# Side-chain swaps in a minibinder against a DUF86 protein

The target was a DUF86 domain-containing protein from the Terrabacteria group.

Target sequence: MGRDLQYLLDILQSAELILTYMNQCSREDFTTNLQLQDAVIRRLLIIAETAKRISEQARQSLPTIPWQEINGMRNRLVHEYDDINLSIVWNVVETELPVLIQELKALIPPETGTTPL

Starting binder sequence: QIEEAIKAFQSLPESEQREIIRLIQEILQEMESEQRSREEIFDKLQELFDLNVRIIASLKSPKEKKALRAFLRAVISRLFRKYRRFLRAERQ

Predicted starting complex, target first:
């Protein structure tokens, strides 16, 4: 018995938490707030590490999730921790995270959302 | 869409169809039981997800994979929505 569904739920929760941190946050707000930067980066690392625990078969059953980009994200963040490129972090939050959340919500909807049938 | 998903499910071996239906029934029955357990319900959801993943991996046709994936995702998402309602009711 795997734990892939729990790992997917954990990823969704972490991704949504990042969006909560960044709510109505401009790029200038982000680049000047070290505490916010650290919180977002830590959550991105959690997402990347959790994604590695998901089985290959589960990844193949969810081909619309950008698994290769998620793995590359971790490598970028780890290698540049002391010299972090905030433009990469910003672009991940702005462009990649919403797609990931949309794909995960199709499987794990919020209580009140509408599900297509 | 729905017709294609139903056809994909009906094309599965009978034993796989029965196991999926059994798990769905067990999840629904546990949610309606007076002795219901949130942990037991989630464990069965995990089991259903794992079964769906295995079945999809065994299919050779991309078209059948896509249709079955859509069907099983819809089933799991509806059960998960019921599960979230169950969690909220327990907190109250």
């Amino acid at each position: 018995m795997g734990r892939d569904l729990q790992y997917l739920l954990d990823i969704l929760q972490s991704a949504e938490l990042i969006l909560t941190y960044m709510n109505q946050c401009s790029r200038e707000d982000f680049t000047t707030n070290l505490q916010l930067q650290d919180a977002v980066i830590r959550r991105l690392l959690i997402i990347a590490e959790t994604a590695k625990r998901i089985s290959e078969q589960a990844r193949q059953s969810l081909p619309t999730i950008p698994w290769q980009e998620i793995n590359g994200m971790r490598n970028r963040l780890v290698h540049e921790y002391d010299d972090i490129n905030l433009s990469i972090v910003w672009n991940v939050v702005e462009t990649e995270l919403p797609v990931l959340i949309q794909e995960l919500k199709a499987l794990i909807p919020p209580e009140t959302g509408t599900t297509p049938l | 869409q729905i017709e294609e998903a139903i056809k994909a499910f009906q094309s599965l071996p009978e034993s796989e169809q029965r196991e999926i239906i059994r798990l769905i029934q067990e999840i629904l029955q546990e949610m309606e039981s007076e002795q219901r357990s949130r942990e037991e319900i989630f464990d069965k959801l995990q089991e259903l997800f794992d079964l769906n993943v295995r079945i999809i991996a065994s299919l050779k046709s991309p078209k059948e994979k896509k249709a079955l994936r859509a069907f099983l995702r819809a089933v799991i998402s509806r059960l998960f929505r019921k599960y979230r309602r169950f969690l909220r009711a327990e907190r109250q």

All structures and changes in binding reported here were predicted by computation, not measured.

## 1. Positions 69 and 84

The binder mutant with Arg69 to Gln and Arg84 to Glu was predicted to bind more avidly than the starting design, and became the parent for the next step. Both swaps lay in helix 4. Gln69 hydrogen-bonded to the backbone of target Gln60 instead of Ser61, and packed against Ser61 and Pro63. Glu84 gave up a backbone hydrogen bond to target Pro109 and touched only the like-charged Glu111. Position 69 therefore seemed the likelier source of the gain, though neither swap was isolated.

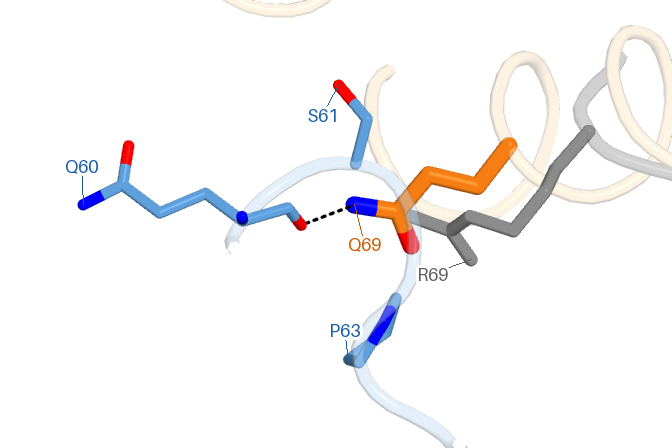
Arg69 to Gln beside target Gln60, Ser61 and Pro63, with the old side chain gray, the new one orange and target residues blue. Here and below, any dashes link polar atoms that lie close in one sampled model; the text counts only contacts that most of the models share.

## 2. Positions 56, 57, 80 and 87

For Ile56 to Ser, Ala57 to Leu, Phe80 to Ser and Leu87 to Arg, the predicted verdict on binding was far worse, and the parent was kept. No reliable complex emerged. Ile56 had rested on target Ser61, and Phe80 on Ile108 and Pro109, so the small, polar serines may have left those surfaces uncovered.

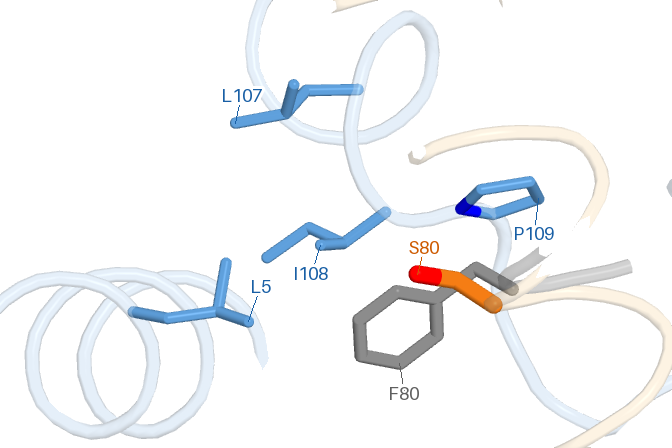
Phe80 to Ser, laid onto the parent's pose, near target Leu5, Leu107, Ile108 and Pro109.

## 3. Positions 77 and 84

With Ser77 to Asn and Glu84 to Phe, predicted binding moved sharply downward, and both swaps were dropped. Ser77 had lain against target Leu107 and Pro109, and Glu84 against Glu111. The mutant could not be docked with confidence, leaving no new contacts to explain the loss.

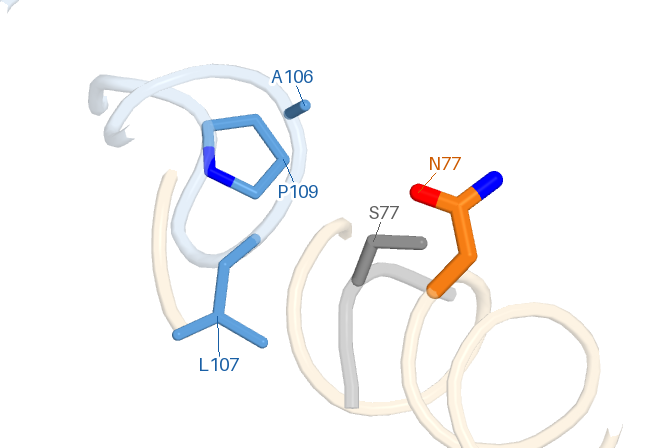
Ser77 to Asn, laid onto the parent's pose, near target Ala106, Leu107 and Pro109.

## 4. Positions 56, 76 and 84

The mutant with Ile56 to Phe, Ile76 to Leu and Glu84 to Trp was expected to bind more avidly than the parent, and replaced it. In helix 3, the larger Phe56 reached target Gln60 as well as Ser61, while Leu76 stayed on Leu107. Trp84 removed an acid from beside target Glu111 and restored the hydrogen bond to the Pro109 backbone. Binder Arg73 also gained a salt bridge to target Glu103. Any of these could have contributed.

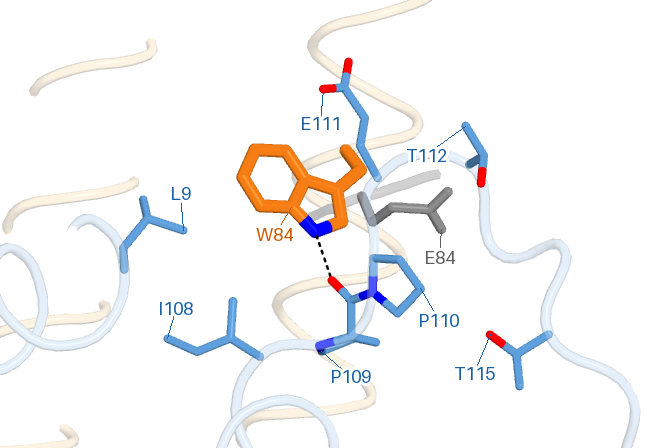
Glu84 to Trp beside target Ile108, Pro109, Pro110 and Glu111.

## 5. Positions 47, 53, 69 and 91

After Glu47 to Ile, Val53 to Ile, Gln69 to Leu and Arg91 to Leu, modelled binding worsened greatly, and the parent stood. Position 47 had hardly met the target, and Ile53 kept valine's contacts with target Gln57 and Ala58. Leucine side chains, however, could supply neither Gln69's hydrogen bond, now to the target Ser61 backbone, nor Arg91's salt bridge to Glu111. These polar losses were a plausible cause.

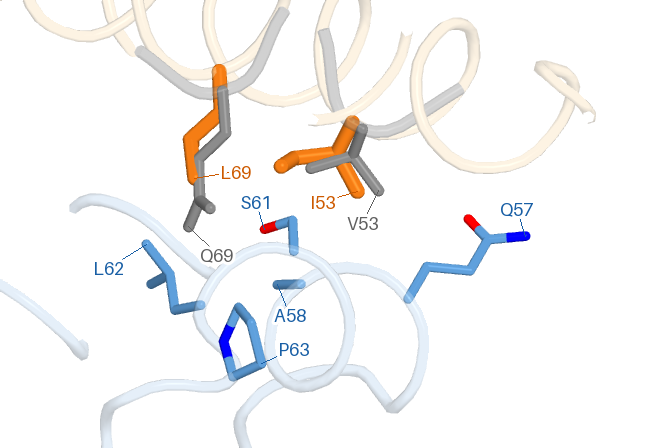
Val53 to Ile and Gln69 to Leu near target Gln57, Ala58, Ser61 and Pro63.

## 6. Positions 49, 53 and 69

Phe49 to Tyr, Val53 to Ser and Gln69 to His sent predicted binding steeply down and were discarded. No dependable pose was found. Phe49 had sat among target Leu5, Leu8, Ala58, Leu62 and Leu107, a greasy pocket where an added hydroxyl might have lacked a partner. Ser53 also offered less nonpolar surface than valine.

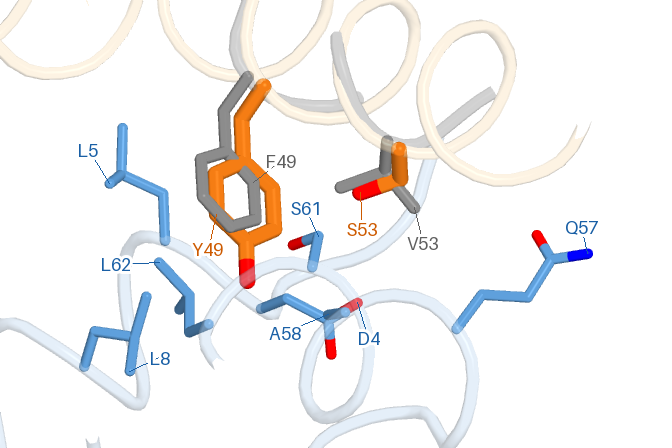
Phe49 to Tyr and Val53 to Ser, laid onto the parent's pose, near target Leu5, Leu8, Ala58 and Leu62.

## 7. Positions 56, 80 and 81

The mutant with Phe56 to Asp, Phe80 to Leu and Arg81 to Phe was predicted to bind far less avidly than the parent, which was retained. Leu80 and Phe81 kept their predecessors' partners, including target Pro109. Asp56 lost hold of target Gln60 and Ser61, suggesting that a short, charged side chain was a poor substitute for the ring. Binder Arg73 also lost its salt bridge.

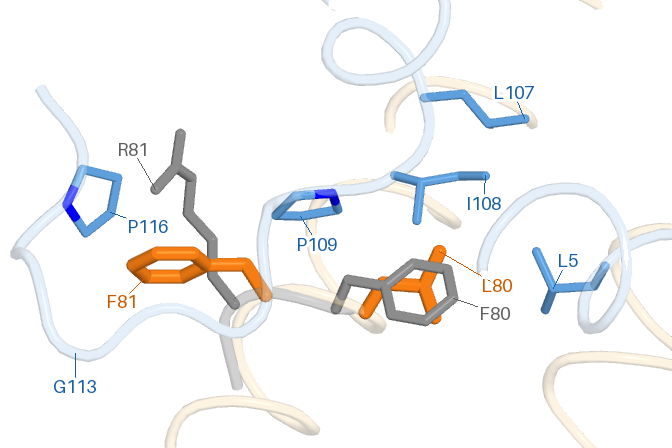
Phe80 to Leu and Arg81 to Phe near target Leu5, Ile108 and Pro109.

## 8. Positions 76 and 77

For Leu76 to Met and Ser77 to Asn, the computed verdict was roughly steady, so the parent remained. Met76 reached target Leu5 as well as Leu107. Where serine had only grazed the target, Asn77 hydrogen-bonded to the backbone of Lys105 and Ala106. The extra contacts brought no clear benefit, but Asn77 was evidently tolerable here, despite step 3.

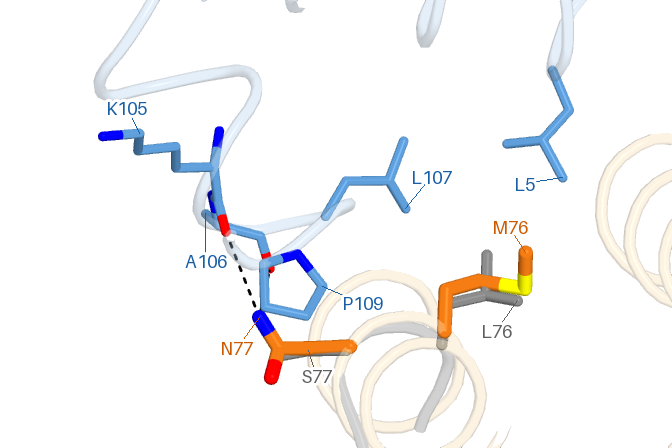
Ser77 to Asn and Leu76 to Met near target Leu5, Lys105, Ala106 and Leu107.

## 9. Positions 42, 46 and 49

With Phe42 to Tyr, Gln46 to Phe and Phe49 to Leu, expected binding fell heavily, and the swaps were abandoned. The mutant had no convincing placement. All three helix 3 residues had packed around target Leu5, and Gln46 had hydrogen-bonded to the backbone of Leu5 and Gln6, which a phenyl ring could not do.

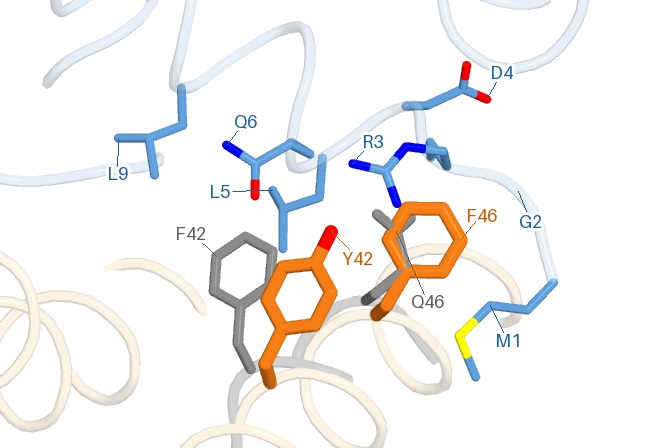
Gln46 to Phe and Phe42 to Tyr, laid onto the parent's pose, near target Gly2, Leu5, Gln6 and Leu9.

## 10. Positions 31 and 46

The mutant with Met31 to Glu and Gln46 to Ser was expected to bind much less avidly, and the parent was kept. Position 31, in helix 2, made no lasting target contact in either form. Ser46 merely brushed target Gly2 and Leu5, apparently too short to make glutamine's backbone hydrogen bonds. This pointed to Gln46 as an anchor, although Glu31 might have disturbed the binder's fold.

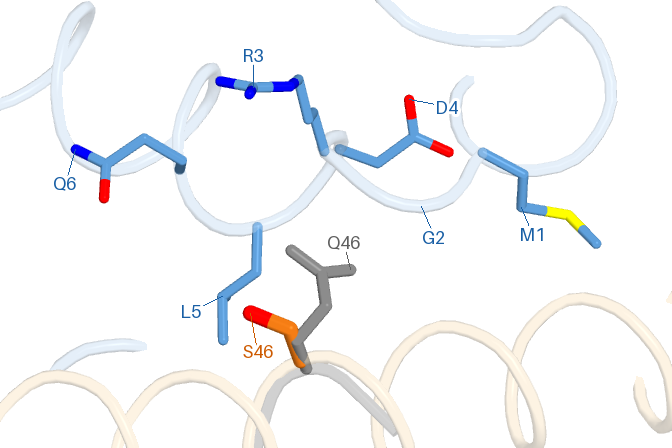
Gln46 to Ser beside target residues Met1 through Gln6.

## 11. Positions 53, 56 and 81

After Val53 to Ile, Phe56 to Tyr and Arg81 to Trp, predicted binding was much worse, and nothing was carried forward. The pose became uncertain. Val53 had fitted against target Gln57 and Ala58, Phe56 against Gln60 and Ser61, and Arg81 against Pro109. Each replacement was bulkier, so crowding was possible.

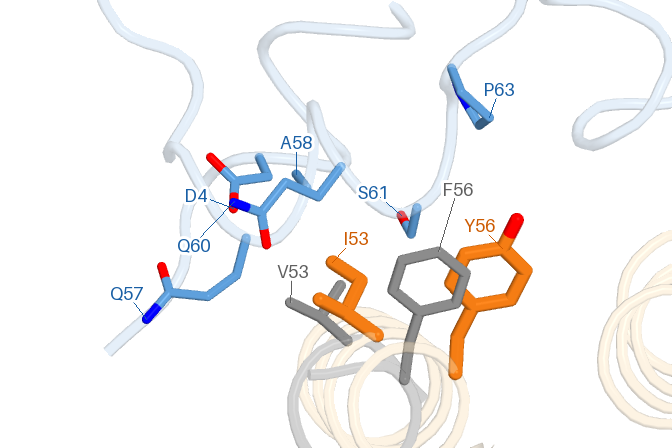
Val53 to Ile and Phe56 to Tyr near target Gln57, Ala58, Gln60 and Ser61.

## 12. Positions 33, 50, 73 and 84

Ser33 to Asp, Asp50 to Asn, Arg73 to Pro and Trp84 to Phe moved predicted binding upward, giving a new parent. Loop residue 33 stayed clear of the target. Asn50 kept the hydrogen bond to the target Gly2 backbone while removing a negative charge near Asp4, which plausibly eased repulsion. Phe84 traded the hydrogen bond to target Pro109 for packing on Pro110, so phenylalanine, also tried in step 3, was acceptable in this setting. Pro73 lost arginine's bonds to target Thr64 and Glu103, which were apparently dispensable.

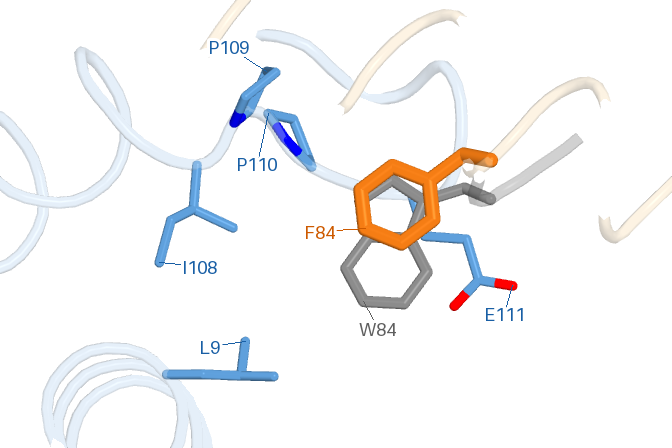
Trp84 to Phe beside target Ile108, Pro109, Pro110 and Glu111.

## 13. Positions 57, 76 and 80

The mutant with Ala57 to Thr, Leu76 to Met and Phe80 to Met was predicted to bind about as well as the parent, which stayed. Thr57 still touched target Gln57, and Met76 still met Leu5 and Leu107. Met80 held only target Ile108, but binder Leu72, Ser77 and Phe84 gained contacts that may have compensated.

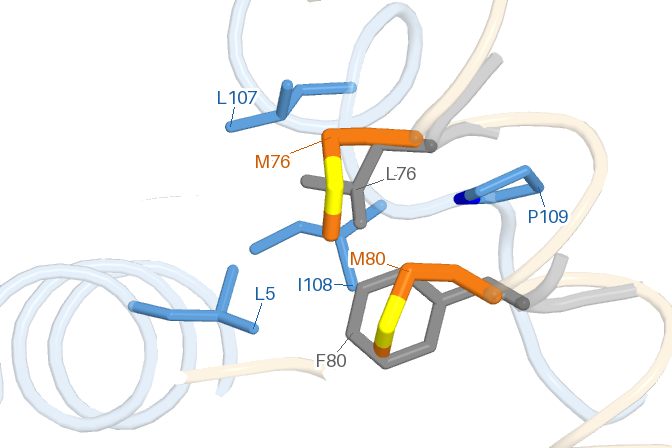
Phe80 to Met and Leu76 to Met near target Leu5, Leu107, Ile108 and Pro109.

## 14. Positions 42 and 56

For Phe42 to Leu and Phe56 to Ile, the modelled verdict was worse, and the parent was retained. Leu42 no longer reached target Leu5, Gln6 or Leu9, and Ile56 kept Ser61 but lost Gln60. Both sites seemed to benefit from a ring's reach.

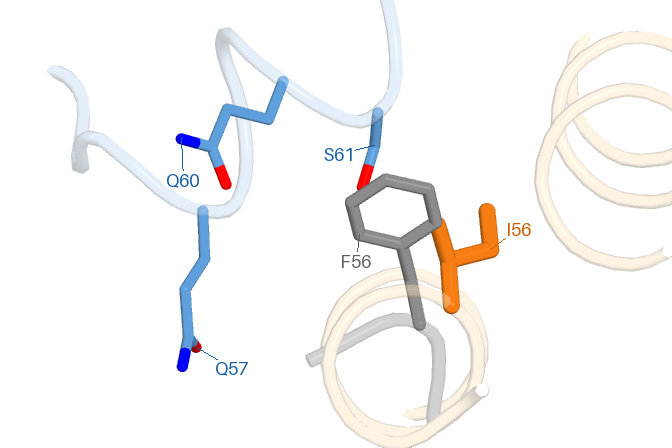
Phe56 to Ile beside target Gln57, Gln60 and Ser61.

## 15. Positions 42, 45, 53 and 81

With Phe42 to Tyr, Leu45 to Lys, Val53 to Ile and Arg81 to Tyr, predicted binding dropped sharply, and the swaps were set aside. No trustworthy complex formed. Lys45 introduced a charge where leucine had skimmed the hydrophobic target Leu5. Tyr42, Ile53 and an aromatic residue at 81 had each accompanied earlier large losses, but never alone.

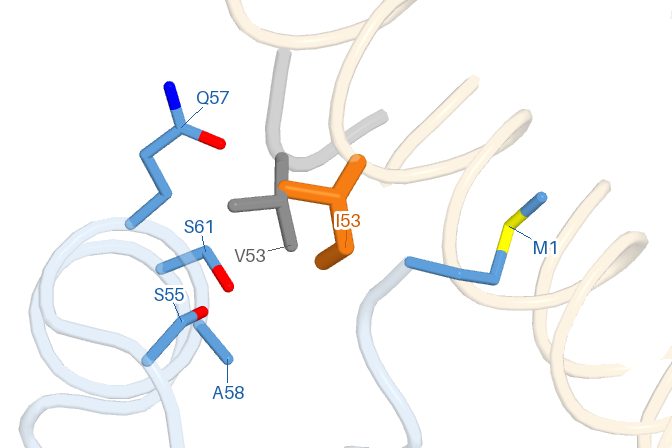
Val53 to Ile near target Met1, Gln57, Ala58 and Ser61.

## 16. Positions 49, 76 and 84

The mutant with Phe49 to Leu, Leu76 to Pro and Phe84 to Leu was expected to bind far less avidly than the parent, and was not kept. Its pose could not be established. Leu49 may have underfilled the pocket at target Leu5, Leu8 and Leu62. Pro76 removed a leucine from target Leu5 and Leu107, and may have distorted helix 4, although proline had been tolerated at 73.

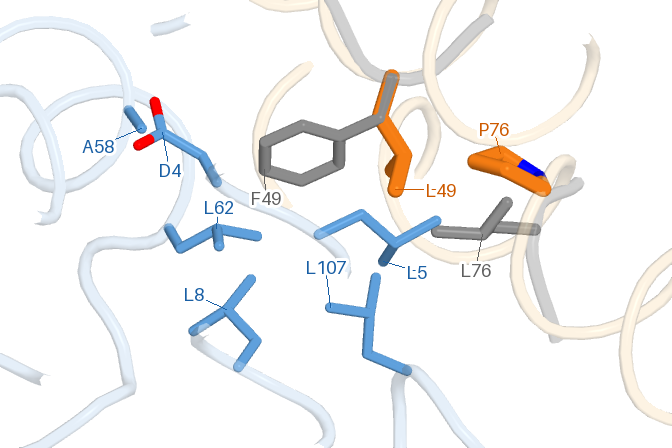
Phe49 to Leu and Leu76 to Pro, laid onto the parent's pose, near target Leu5, Leu8, Leu62 and Leu107.

## What the predictions favored

The best design came from step 12. It carried Asp33, Asn50, Phe56, Gln69, Pro73, Leu76 and Phe84, and was predicted to bind far better than the start, with a confidently modelled interface.

Final binder sequence: QIEEAIKAFQSLPESEQREIIRLIQEILQEMEDEQRSREEIFDKLQELFNLNVRIFASLKSPKEKKALQAFLPAVLSRLFRKYFRFLRAERQ

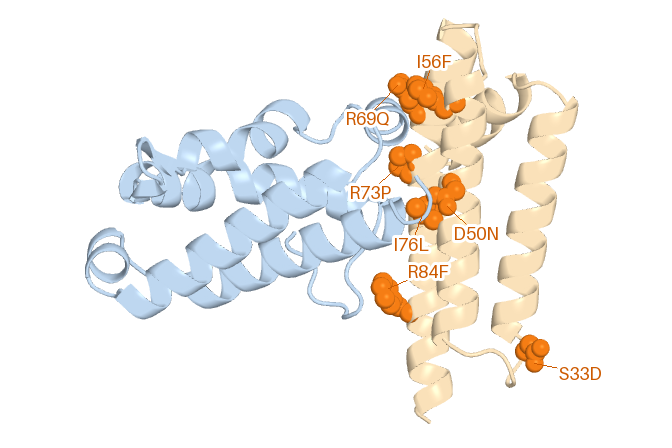
The final complex, with the target pale blue, the binder pale orange and side chains that differ from the start as orange spheres.

Because swaps came in groups, these preferences remained inferences. On binder helix 3, the predictions favored Phe42 and Phe49 around target Leu5, with Gln46 long enough to hydrogen-bond to the nearby backbone. They also favored neutral Asn50 near target Asp4, compact Val53 on Gln57 and Ala58, and Phe56 over Gln60 and Ser61.

On helix 4, they favored Gln69 bonding to the target backbone around Gln60, leucine or methionine at 76 on Leu107, and phenylalanine or methionine at 80 on Ile108. Phe84 and Arg91 supplied packing and a salt bridge at target Glu111.

The changes to avoid were those that repeatedly accompanied predicted losses: replacing Phe42, Gln46, Phe49 or Val53, placing a small polar residue at 56, or putting an aromatic ring at 81.